# Fitting an antibody Fv to a phosphopantetheine attachment site

The chemical problem at this site was how to cover hydrophobic side chains and exposed backbone lying among charged groups, which are costly to strip of water. The target, a phosphopantetheine attachment site from Actinomycetes and possibly one domain of a larger protein, presented a valine-rich loop between helices carrying both acids and arginines.

Target: MTGMDVRTGDPGLREQVESLVVLATGRAVSVDDLRGCGGSLDVAGVNSIAYINLIEALDRQFHVVVDPERDAEALSQVDGIVGLIRSAGVVDGQDRT

Starting Fv: VH: QVQLQESGPGLVKPSETLSLTCTVSGFSGIILRMHWVRQAPGKGLEWLGVIYAGGSTSYNTPFTSRLTISVDTSKNQFSLKLSSVTAADTAVYYCARANFSAFDHWGQGTLVTVSS VL: EIVLTQSPDFQSVTPKEKVTITCRASQSVRGYLHWYQQKPDQSPKLLIKHATELESGIPSRFSGSGSGTDFTLTINSLEAEDAATYYCQQRLRSLTTFGQGTKLEIK

Predicted starting complex, target first:
């Protein structure tokens, strides 16, 4: 366990992703909506325009490029998005931002 | 079909600012991202930076202090300014569009020579 | 920074032969690796996106393979017009990088 994962504890990566999703929808979808839908963006009602906004936000904030045709399944889930960010090397210390 | 055209002075004196524009035509939608890439004579491709639809930018590390990328949406133009140039900045400069990841459209490039 | 190292830097090739160019990433880029062709005095042209997807209009003699850190561009029956410099590019992150290039010349 990275120690900590803990930096985790604080606005942890999941929470940052949830915030980006909310903003990408223009706040039409809330964090509570996402959590109530089990982290599913489609079930929570995120539309294709919001997905484009989200992809741009991920690039801007985490410097991770996402292609909706290749990463569609992961992009549709909060935990999937967290996984995309981590697999790009963010968590192993190769790049901190 | 999207068409990209770089323009600007072909000759710039050392220590001055290199200034280029990229004009987009054949497209009426939203340009998600516009990138700048350069290529010194006989050398490889070097990414300089990107501007996003909302106006924010990301720059390649060596250029963070000298590079400014901007957009004028009323003219459908993207601009690059590189300050304090030296002969090492002599290159062909390209603008390029990414559809998410790959650069699928490139301008024809414009050569800028830095010479005293 | 993700460094891309191509091999070889230069190759003199014979028409109709199979040519293989490699690109090695210093860390995983998953499938976000693209290949470009650049002929003299021309802009780069996208050949293959996402390691394996042939761009529209590109001849089928070109193919790409690999994932993670090791990638290959293959030209299956080289034609004279394929003499060019080839670049790989990673776009897993905003800070994109290019390989140093592989120049192919006809013998």

Every structure and effect reported here came from computation rather than measurement. Numbering is sequential along each chain, not by an antibody scheme. Binder residues are marked VH or VL, and all others belong to the target.

## Trial 1: VL Arg93

The edit was glycine in place of VL Arg93, a CDR-L3 residue that hydrogen-bonded to the backbone of Ala88. The prediction classed it as affinity-reducing. No reliable bound structure emerged, but losing the side chain and loosening the loop could both have contributed.

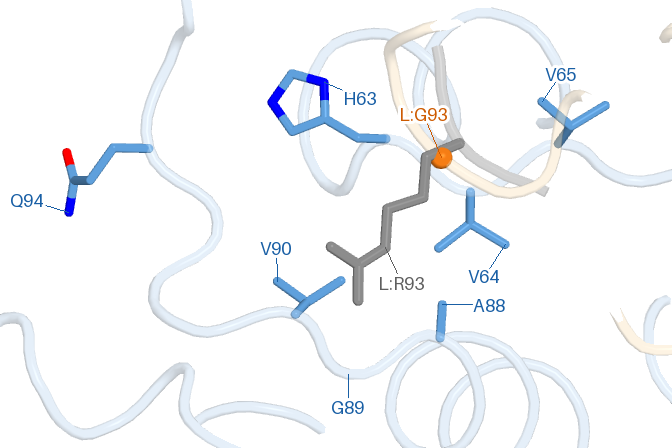
Glycine (orange) in place of VL Arg93 (gray), with target residues in blue, including His63, Val65 and Ala88. Here and below, any dashes link polar atoms that lie close in one sampled model; the text counts only contacts that most of the models share.

## Trial 2: VL Leu92

Phenylalanine went in place of VL Leu92, which lay against Ala88 and joined CDR-L3 to Val65 through a hydrogen bond between backbones. The computed call was a loss of binding. The complex could not be placed with confidence, so crowding by the larger ring was only a plausible explanation.

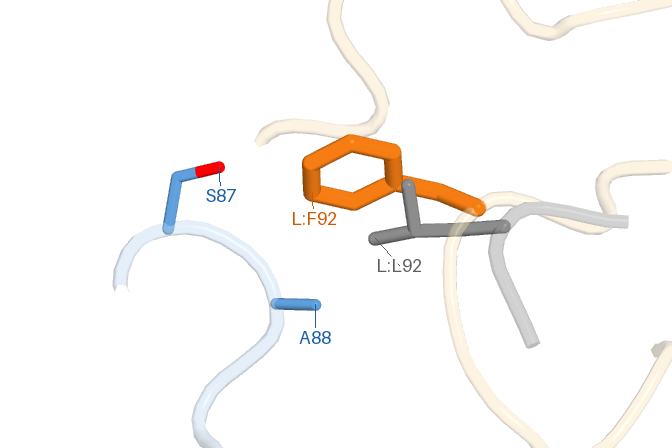
Phenylalanine in place of VL Leu92, with target Ser87 and Ala88.

## Trial 3: VL Tyr32 and VL Glu53

This trial combined asparagine in place of VL Tyr32 with threonine in place of VL Glu53. The CDR-L1 tyrosine rested on Val65 and Asp67 and hydrogen-bonded to Asp71 and the Asp67 backbone, while the CDR-L2 glutamate formed a salt bridge with Arg70. Had the binder taken on both, the expected result would have been weaker binding. The geometry was uncertain, and this pair alone could not assign blame.

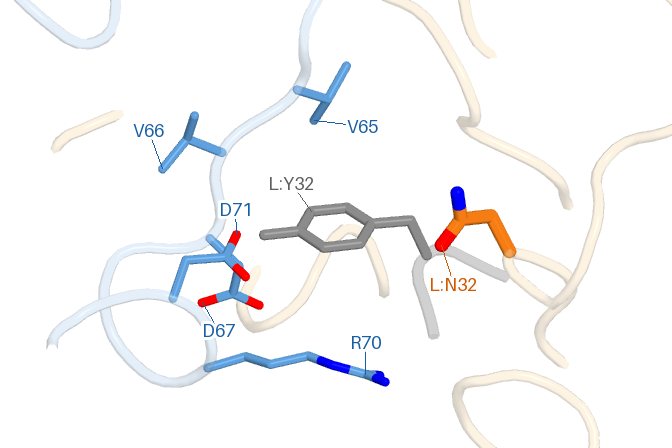
Asparagine in place of VL Tyr32, with target Val65, Asp67 and Asp71.

## Trial 4: VL Glu53

Threonine in place of VL Glu53, the partner of Arg70, was then tried alone. Against the incumbent, it was predicted to bind better and was carried forward. Threonine made no lasting target contact, and the salt bridge from VH Arg33 to Asp59 also disappeared, so the contacts did not explain the gain. The result did implicate the tyrosine edit in trial 3.

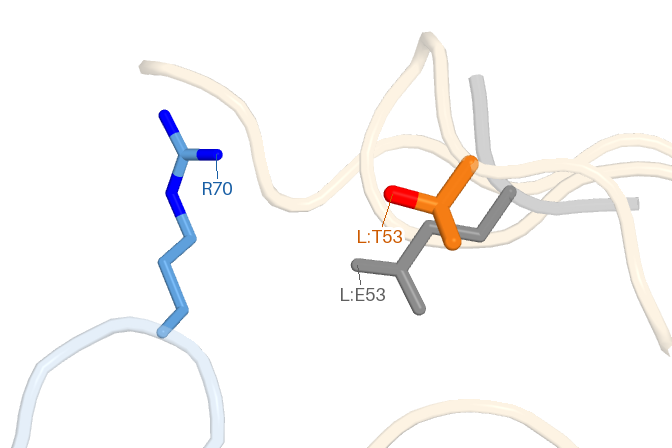
Threonine in place of VL Glu53, with target Arg70.

## Trial 5: VH Phe100

Next came histidine in place of VH Phe100, whose ring reached from CDR-H3 onto Ile55, Asp67 and Pro68. Predicted affinity stood far below the incumbent's. There was no dependable structure to inspect, but a smaller, polar ring probably suited this largely hydrophobic patch poorly.

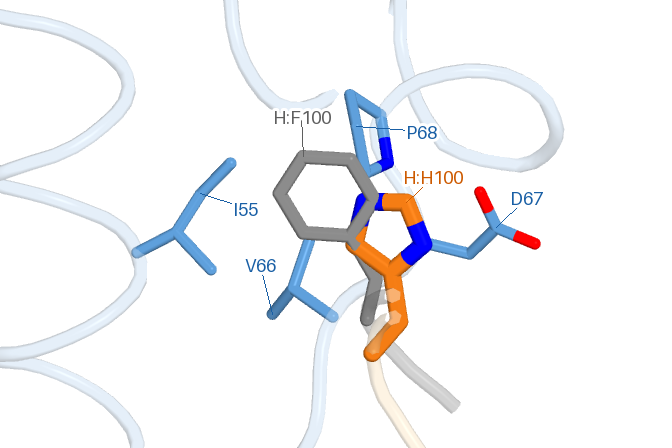
Histidine in place of VH Phe100, with target Ile55, Asp67 and Pro68.

## Trial 6: VL Tyr32 and VL Leu92

Asparagine in place of VL Tyr32 was paired with proline in place of VL Leu92. The tyrosine now touched Val65, Val66, Asp67, Arg70 and Asp71, and the leucine still met Val65 and Ala88. The pair was predicted to be strongly affinity-reducing. Its binding mode was unresolved. Proline restricts the backbone and lacks an amide hydrogen, which might have disturbed the pairing with Val65, but its effect could not be separated from asparagine's.

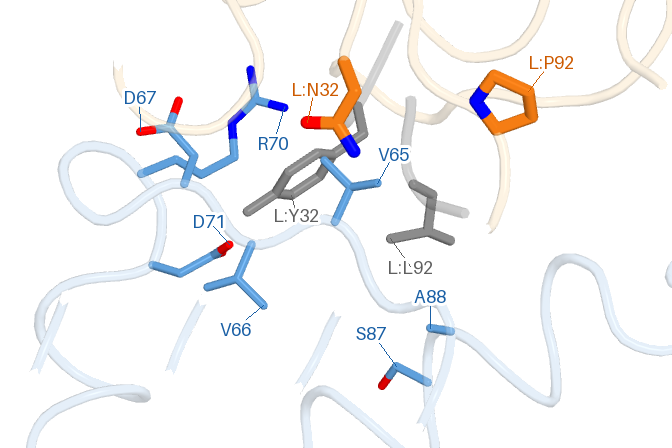
Asparagine in place of VL Tyr32 and proline in place of VL Leu92, with target Val65, Asp67, Asp71 and Ala88.

## Trial 7: VH Tyr52 and VL Gly31

The edits were arginine in place of VH Tyr52 and aspartate in place of VL Gly31. The CDR-H2 tyrosine lay against Glu56 and Asp59, hydrogen-bonding to the latter, while the CDR-L1 glycine only grazed Arg70. The computed binding call was a large gain, and both edits joined the incumbent.

VH Arg52 formed a salt bridge with Asp59, and VL Asp31 formed one with Arg70. Elsewhere, VH Arg33 paired with Glu56 and Asp59 and VL Thr53 hydrogen-bonded to Arg70, although some other VL contacts lapsed. Better charge matching was the likely reason, with neither edit isolated.

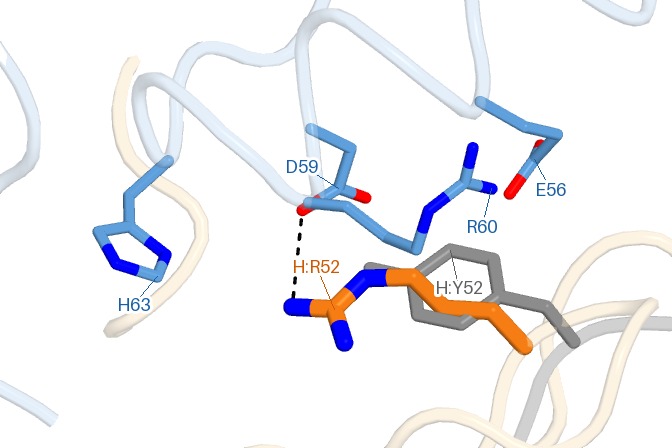
Arginine in place of VH Tyr52, with target Glu56, Asp59, Arg60 and His63.

## Trial 8: VL Tyr32 and VL Leu92

Here asparagine in place of VL Tyr32 accompanied phenylalanine in place of VL Leu92. The tyrosine covered Val65 through Asp67 and Asp71, and the leucine contacted Val65 and Ala88. Adopting both would have brought a large predicted loss of binding. No trustworthy arrangement was found, and earlier trials gave reason to suspect either edit.

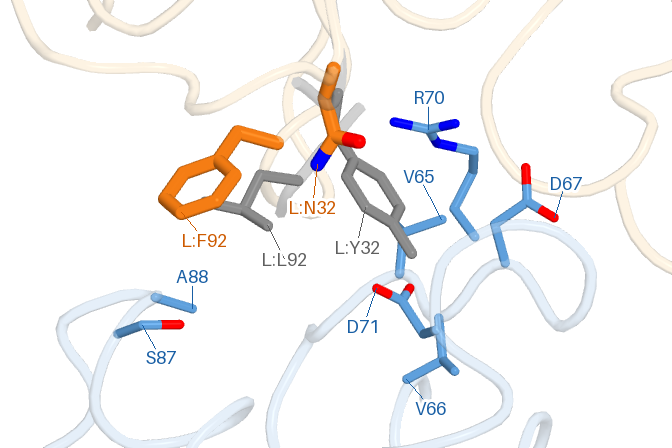
Asparagine in place of VL Tyr32 and phenylalanine in place of VL Leu92, with target Val65, Asp67, Asp71 and Ala88.

## Trial 9: VH Arg33 and VL Leu92

Tryptophan went in place of VH Arg33, the CDR-H1 partner of Glu56 and Asp59, and glutamine in place of VL Leu92, beside Val65 and Ala88. Compared with the incumbent, predicted binding was about equivalent, and neither edit was kept. Tryptophan leaned on Ile55 and hydrogen-bonded to Asp59, while glutamine preserved the leucine's contacts. Both may have been tolerated, or opposing effects may have cancelled.

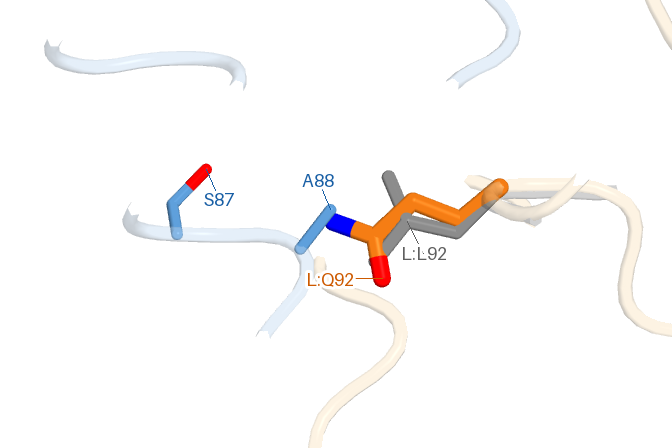
Glutamine in place of VL Leu92, with target Ser87 and Ala88.

## Trial 10: VH Arg33

The edit was leucine in place of VH Arg33, which still formed salt bridges with Glu56 and Asp59. Modelled affinity stood above the incumbent's, so leucine was retained. It had no persistent target contact, leaving the gain unexplained. With VH Arg52 already at Asp59, another positive charge may have been dispensable, which would also fit the tryptophan variant.

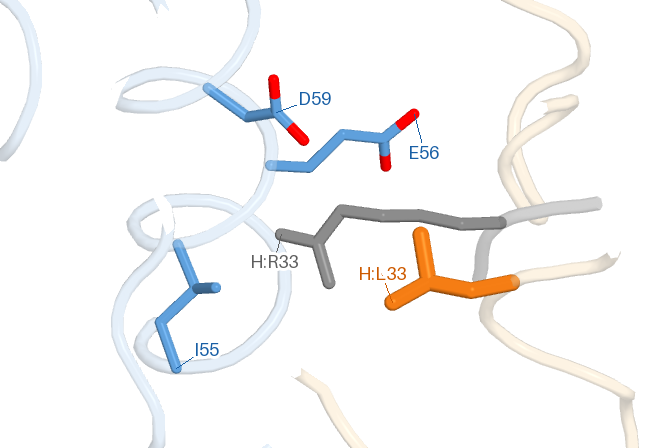
Leucine in place of VH Arg33, with target Ile55, Glu56 and Asp59.

## Trial 11: VH Ala53

Serine was put in place of VH Ala53, a CDR-H2 residue that just brushed Glu56. The prediction was roughly affinity-neutral, and the incumbent stayed. Serine hydrogen-bonded to Glu56, and VL Arg91 gained a salt bridge with Asp59. These bonds perhaps only repaid the cost of displacing water.

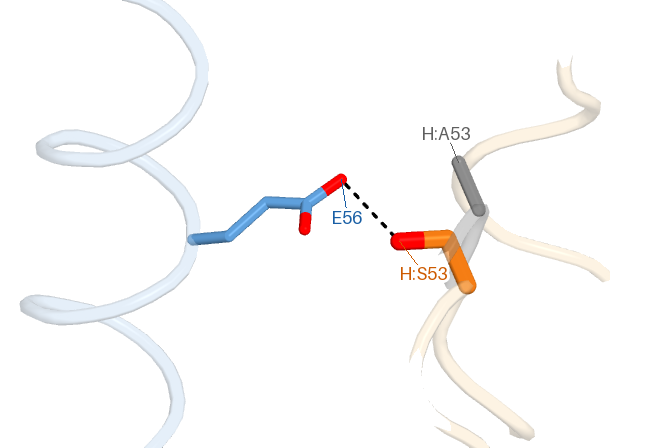
Serine in place of VH Ala53, with target Glu56.

## Trial 12: VL Leu92

Phenylalanine in place of VL Leu92 was tried on the updated incumbent, where leucine still met Val65 and Ala88. The predicted call was a large loss of binding. The ring touched Val64, Ser87 and Ala88, and the Val65 backbone bond survived. VL Ser94 lost a hydrogen bond to the His63 backbone, while it and VL Arg91 gained contacts with Asp59. The extra bulk may have shifted CDR-L3 into a poorer fit.

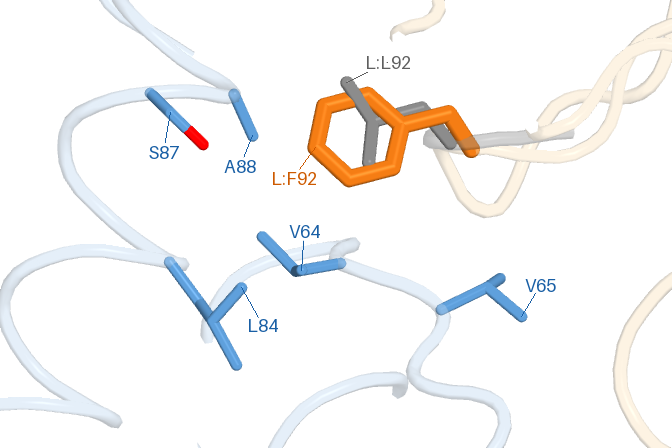
Phenylalanine in place of VL Leu92, with target Val64, Val65, Ser87 and Ala88.

## Trial 13: VL Arg93

This trial put serine in place of VL Arg93, which now rested on Ala88 and hydrogen-bonded to the backbones of His63 and Ala88. Had the binder adopted it, binding would have been expected to weaken. Serine only skimmed His63 and Val65, and VL Ser94 lost a bond to the His63 backbone. Like glycine, serine was probably too short to do arginine's job.

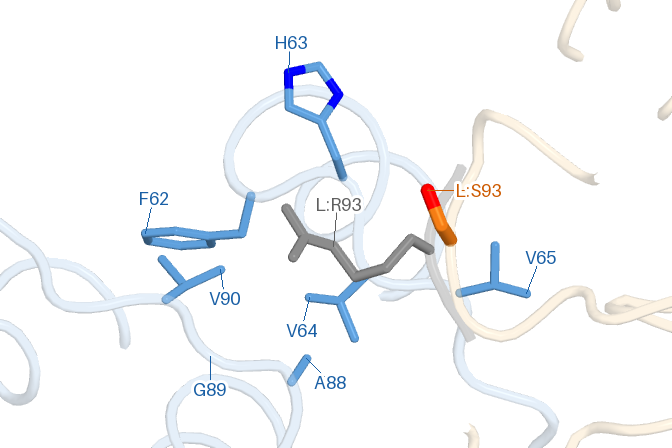
Serine in place of VL Arg93, with target His63, Val65 and Ala88.

## Trial 14: VL Tyr32

Asparagine in place of VL Tyr32 was tested by itself. The tyrosine lay across Val65, Val66, Asp67 and Asp71, with hydrogen bonds to Asp71 and the Asp67 backbone. Set against the incumbent, predicted binding was far worse. No convincing complex formed in the prediction. Asparagine can hydrogen-bond, but presumably lacked the ring's reach and surface.

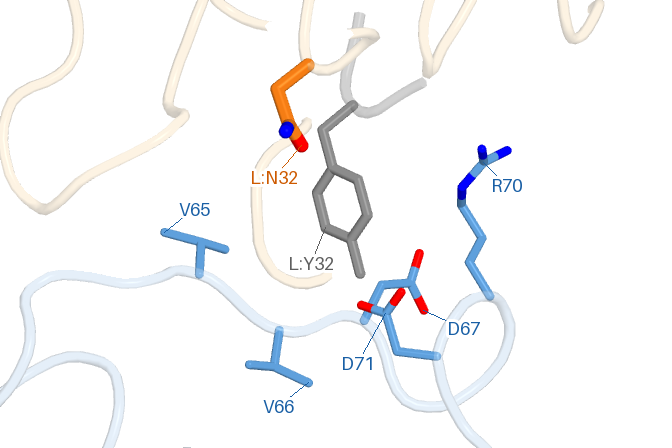
Asparagine in place of VL Tyr32, with target Val65, Val66, Asp67 and Asp71.

## Trial 15: VL Tyr32

Valine in place of VL Tyr32 faced the same stretch, Val65 through Asp67 plus Asp71. Computed affinity fell far below the incumbent's. Valine held no stable target contact, and VL His50 no longer rested against Asp67. With both smaller replacements disfavored, the position apparently needed tyrosine's size, perhaps together with its hydroxyl.

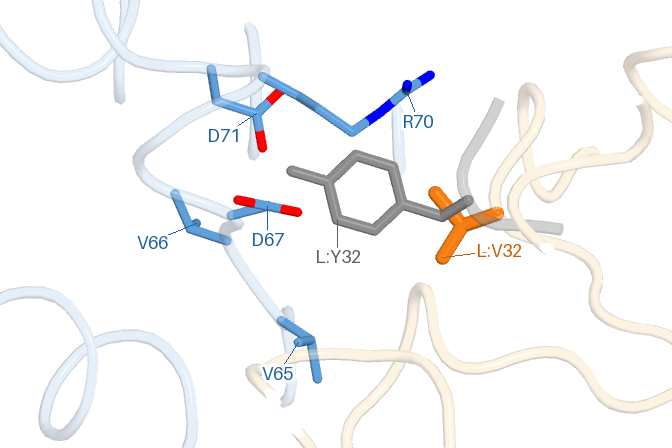
Valine in place of VL Tyr32, with target Val65, Val66, Asp67 and Asp71.

## Trial 16: VH Arg52 and VH Ala53

Tyrosine in place of VH Arg52 came with serine in place of VH Ala53. The arginine touched Glu56 and paired with Asp59, while the alanine scarcely reached Glu56. The prediction classed the pair as about affinity-neutral, and neither was kept.

Tyrosine contacted Glu56, Asp59 and Arg60 and hydrogen-bonded to Asp59, while serine bonded to Glu56 through both backbone and side chain. Since serine alone had been neutral, the arginine appeared replaceable. That hinted that VL Asp31 mattered more in trial 7, although the background had since changed.

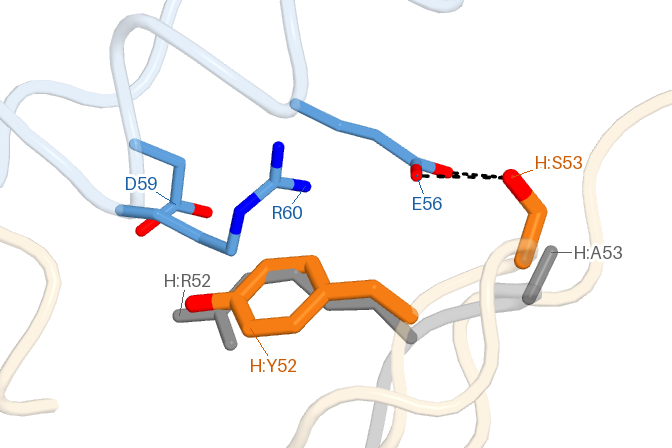
Tyrosine in place of VH Arg52 and serine in place of VH Ala53, with target Glu56, Asp59 and Arg60.

## Trial 17: VL Arg30

Lysine went in place of VL Arg30, which formed a salt bridge from CDR-L1 to Asp71. The modelled binding call was a large loss. Lysine kept the bridge, but packing lapsed between VL Tyr32 and Asp71, VL Arg93 and Ala88, and VH Arg52 and Glu56, while CDR-L3 gained contacts with Asp59. Arginine's broad, flat guanidinium may have positioned its neighbors in a way that charge alone could not.

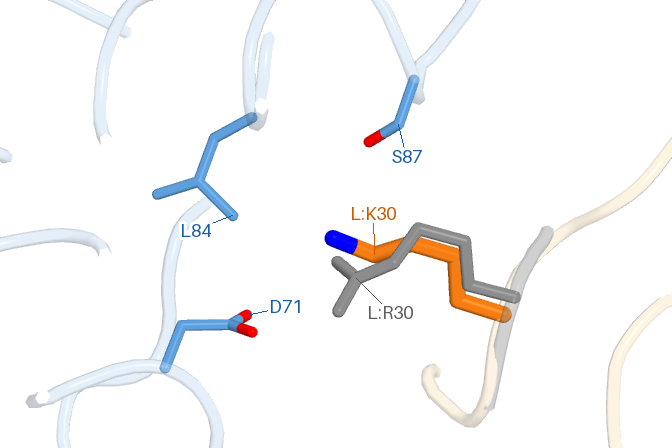
Lysine in place of VL Arg30, with target Asp71, Leu84 and Ser87.

## Trial 18: VL Arg93

The edit was asparagine in place of VL Arg93, which linked the backbones of His63 and Ala88. Taking it on would have meant a large predicted drop in binding. Asparagine made only glancing contact with His63 and Val65, VL Ser94 lost a bond to the His63 backbone, and VL Tyr32 lost its packing against Asp71. Insufficient reach again seemed likely, though it did not explain why the loss exceeded serine's.

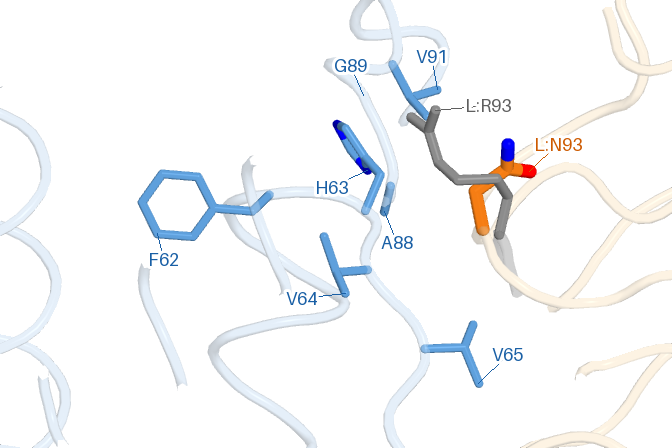
Asparagine in place of VL Arg93, with target His63, Val65 and Ala88.

## The best design and what the predictions favored

The best design was the incumbent from trial 10, predicted to bind far better than the start and with a confidently modelled interface. It carried leucine in place of VH Arg33, arginine in place of VH Tyr52, aspartate in place of VL Gly31 and threonine in place of VL Glu53.

Final Fv: VH: QVQLQESGPGLVKPSETLSLTCTVSGFSGIILLMHWVRQAPGKGLEWLGVIRAGGSTSYNTPFTSRLTISVDTSKNQFSLKLSSVTAADTAVYYCARANFSAFDHWGQGTLVTVSS VL: EIVLTQSPDFQSVTPKEKVTITCRASQSVRDYLHWYQQKPDQSPKLLIKHATTLESGIPSRFSGSGSGTDFTLTINSLEAEDAATYYCQQRLRSLTTFGQGTKLEIK

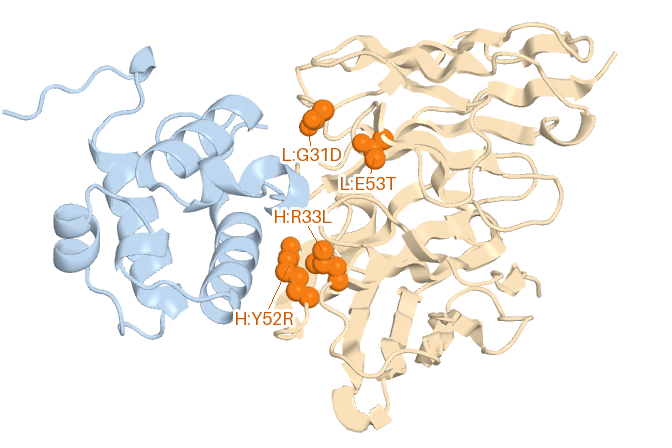
The whole final complex, with the target pale blue, the binder pale orange and side chains that differ from the start as orange spheres.

The predictions favored aromatic cover at the center of the site, with VL Tyr32 across the Val65 to Asp67 loop and hydrophobic VH Phe100 against Ile52, Ile55 and Pro68. They also favored a CDR-L3 that paired with target backbone through VL Leu92 and VL Ser94, with the long VL Arg93 reaching His63 and Ala88.

Charge preferences were local. Asp71 was best met by arginine at VL 30, and Arg70 probably by an acid at VL 31, with neutral threonine at VL 53. Near Glu56 and Asp59, VH 52 accepted a large hydrogen-bond donor, either arginine or tyrosine, while VH 33 did better with leucine than arginine.

The predictions argued against shrinking VL 32 or VL 93, and against histidine at VH 100, phenylalanine at VL 92 and even the seemingly conservative lysine at VL 30.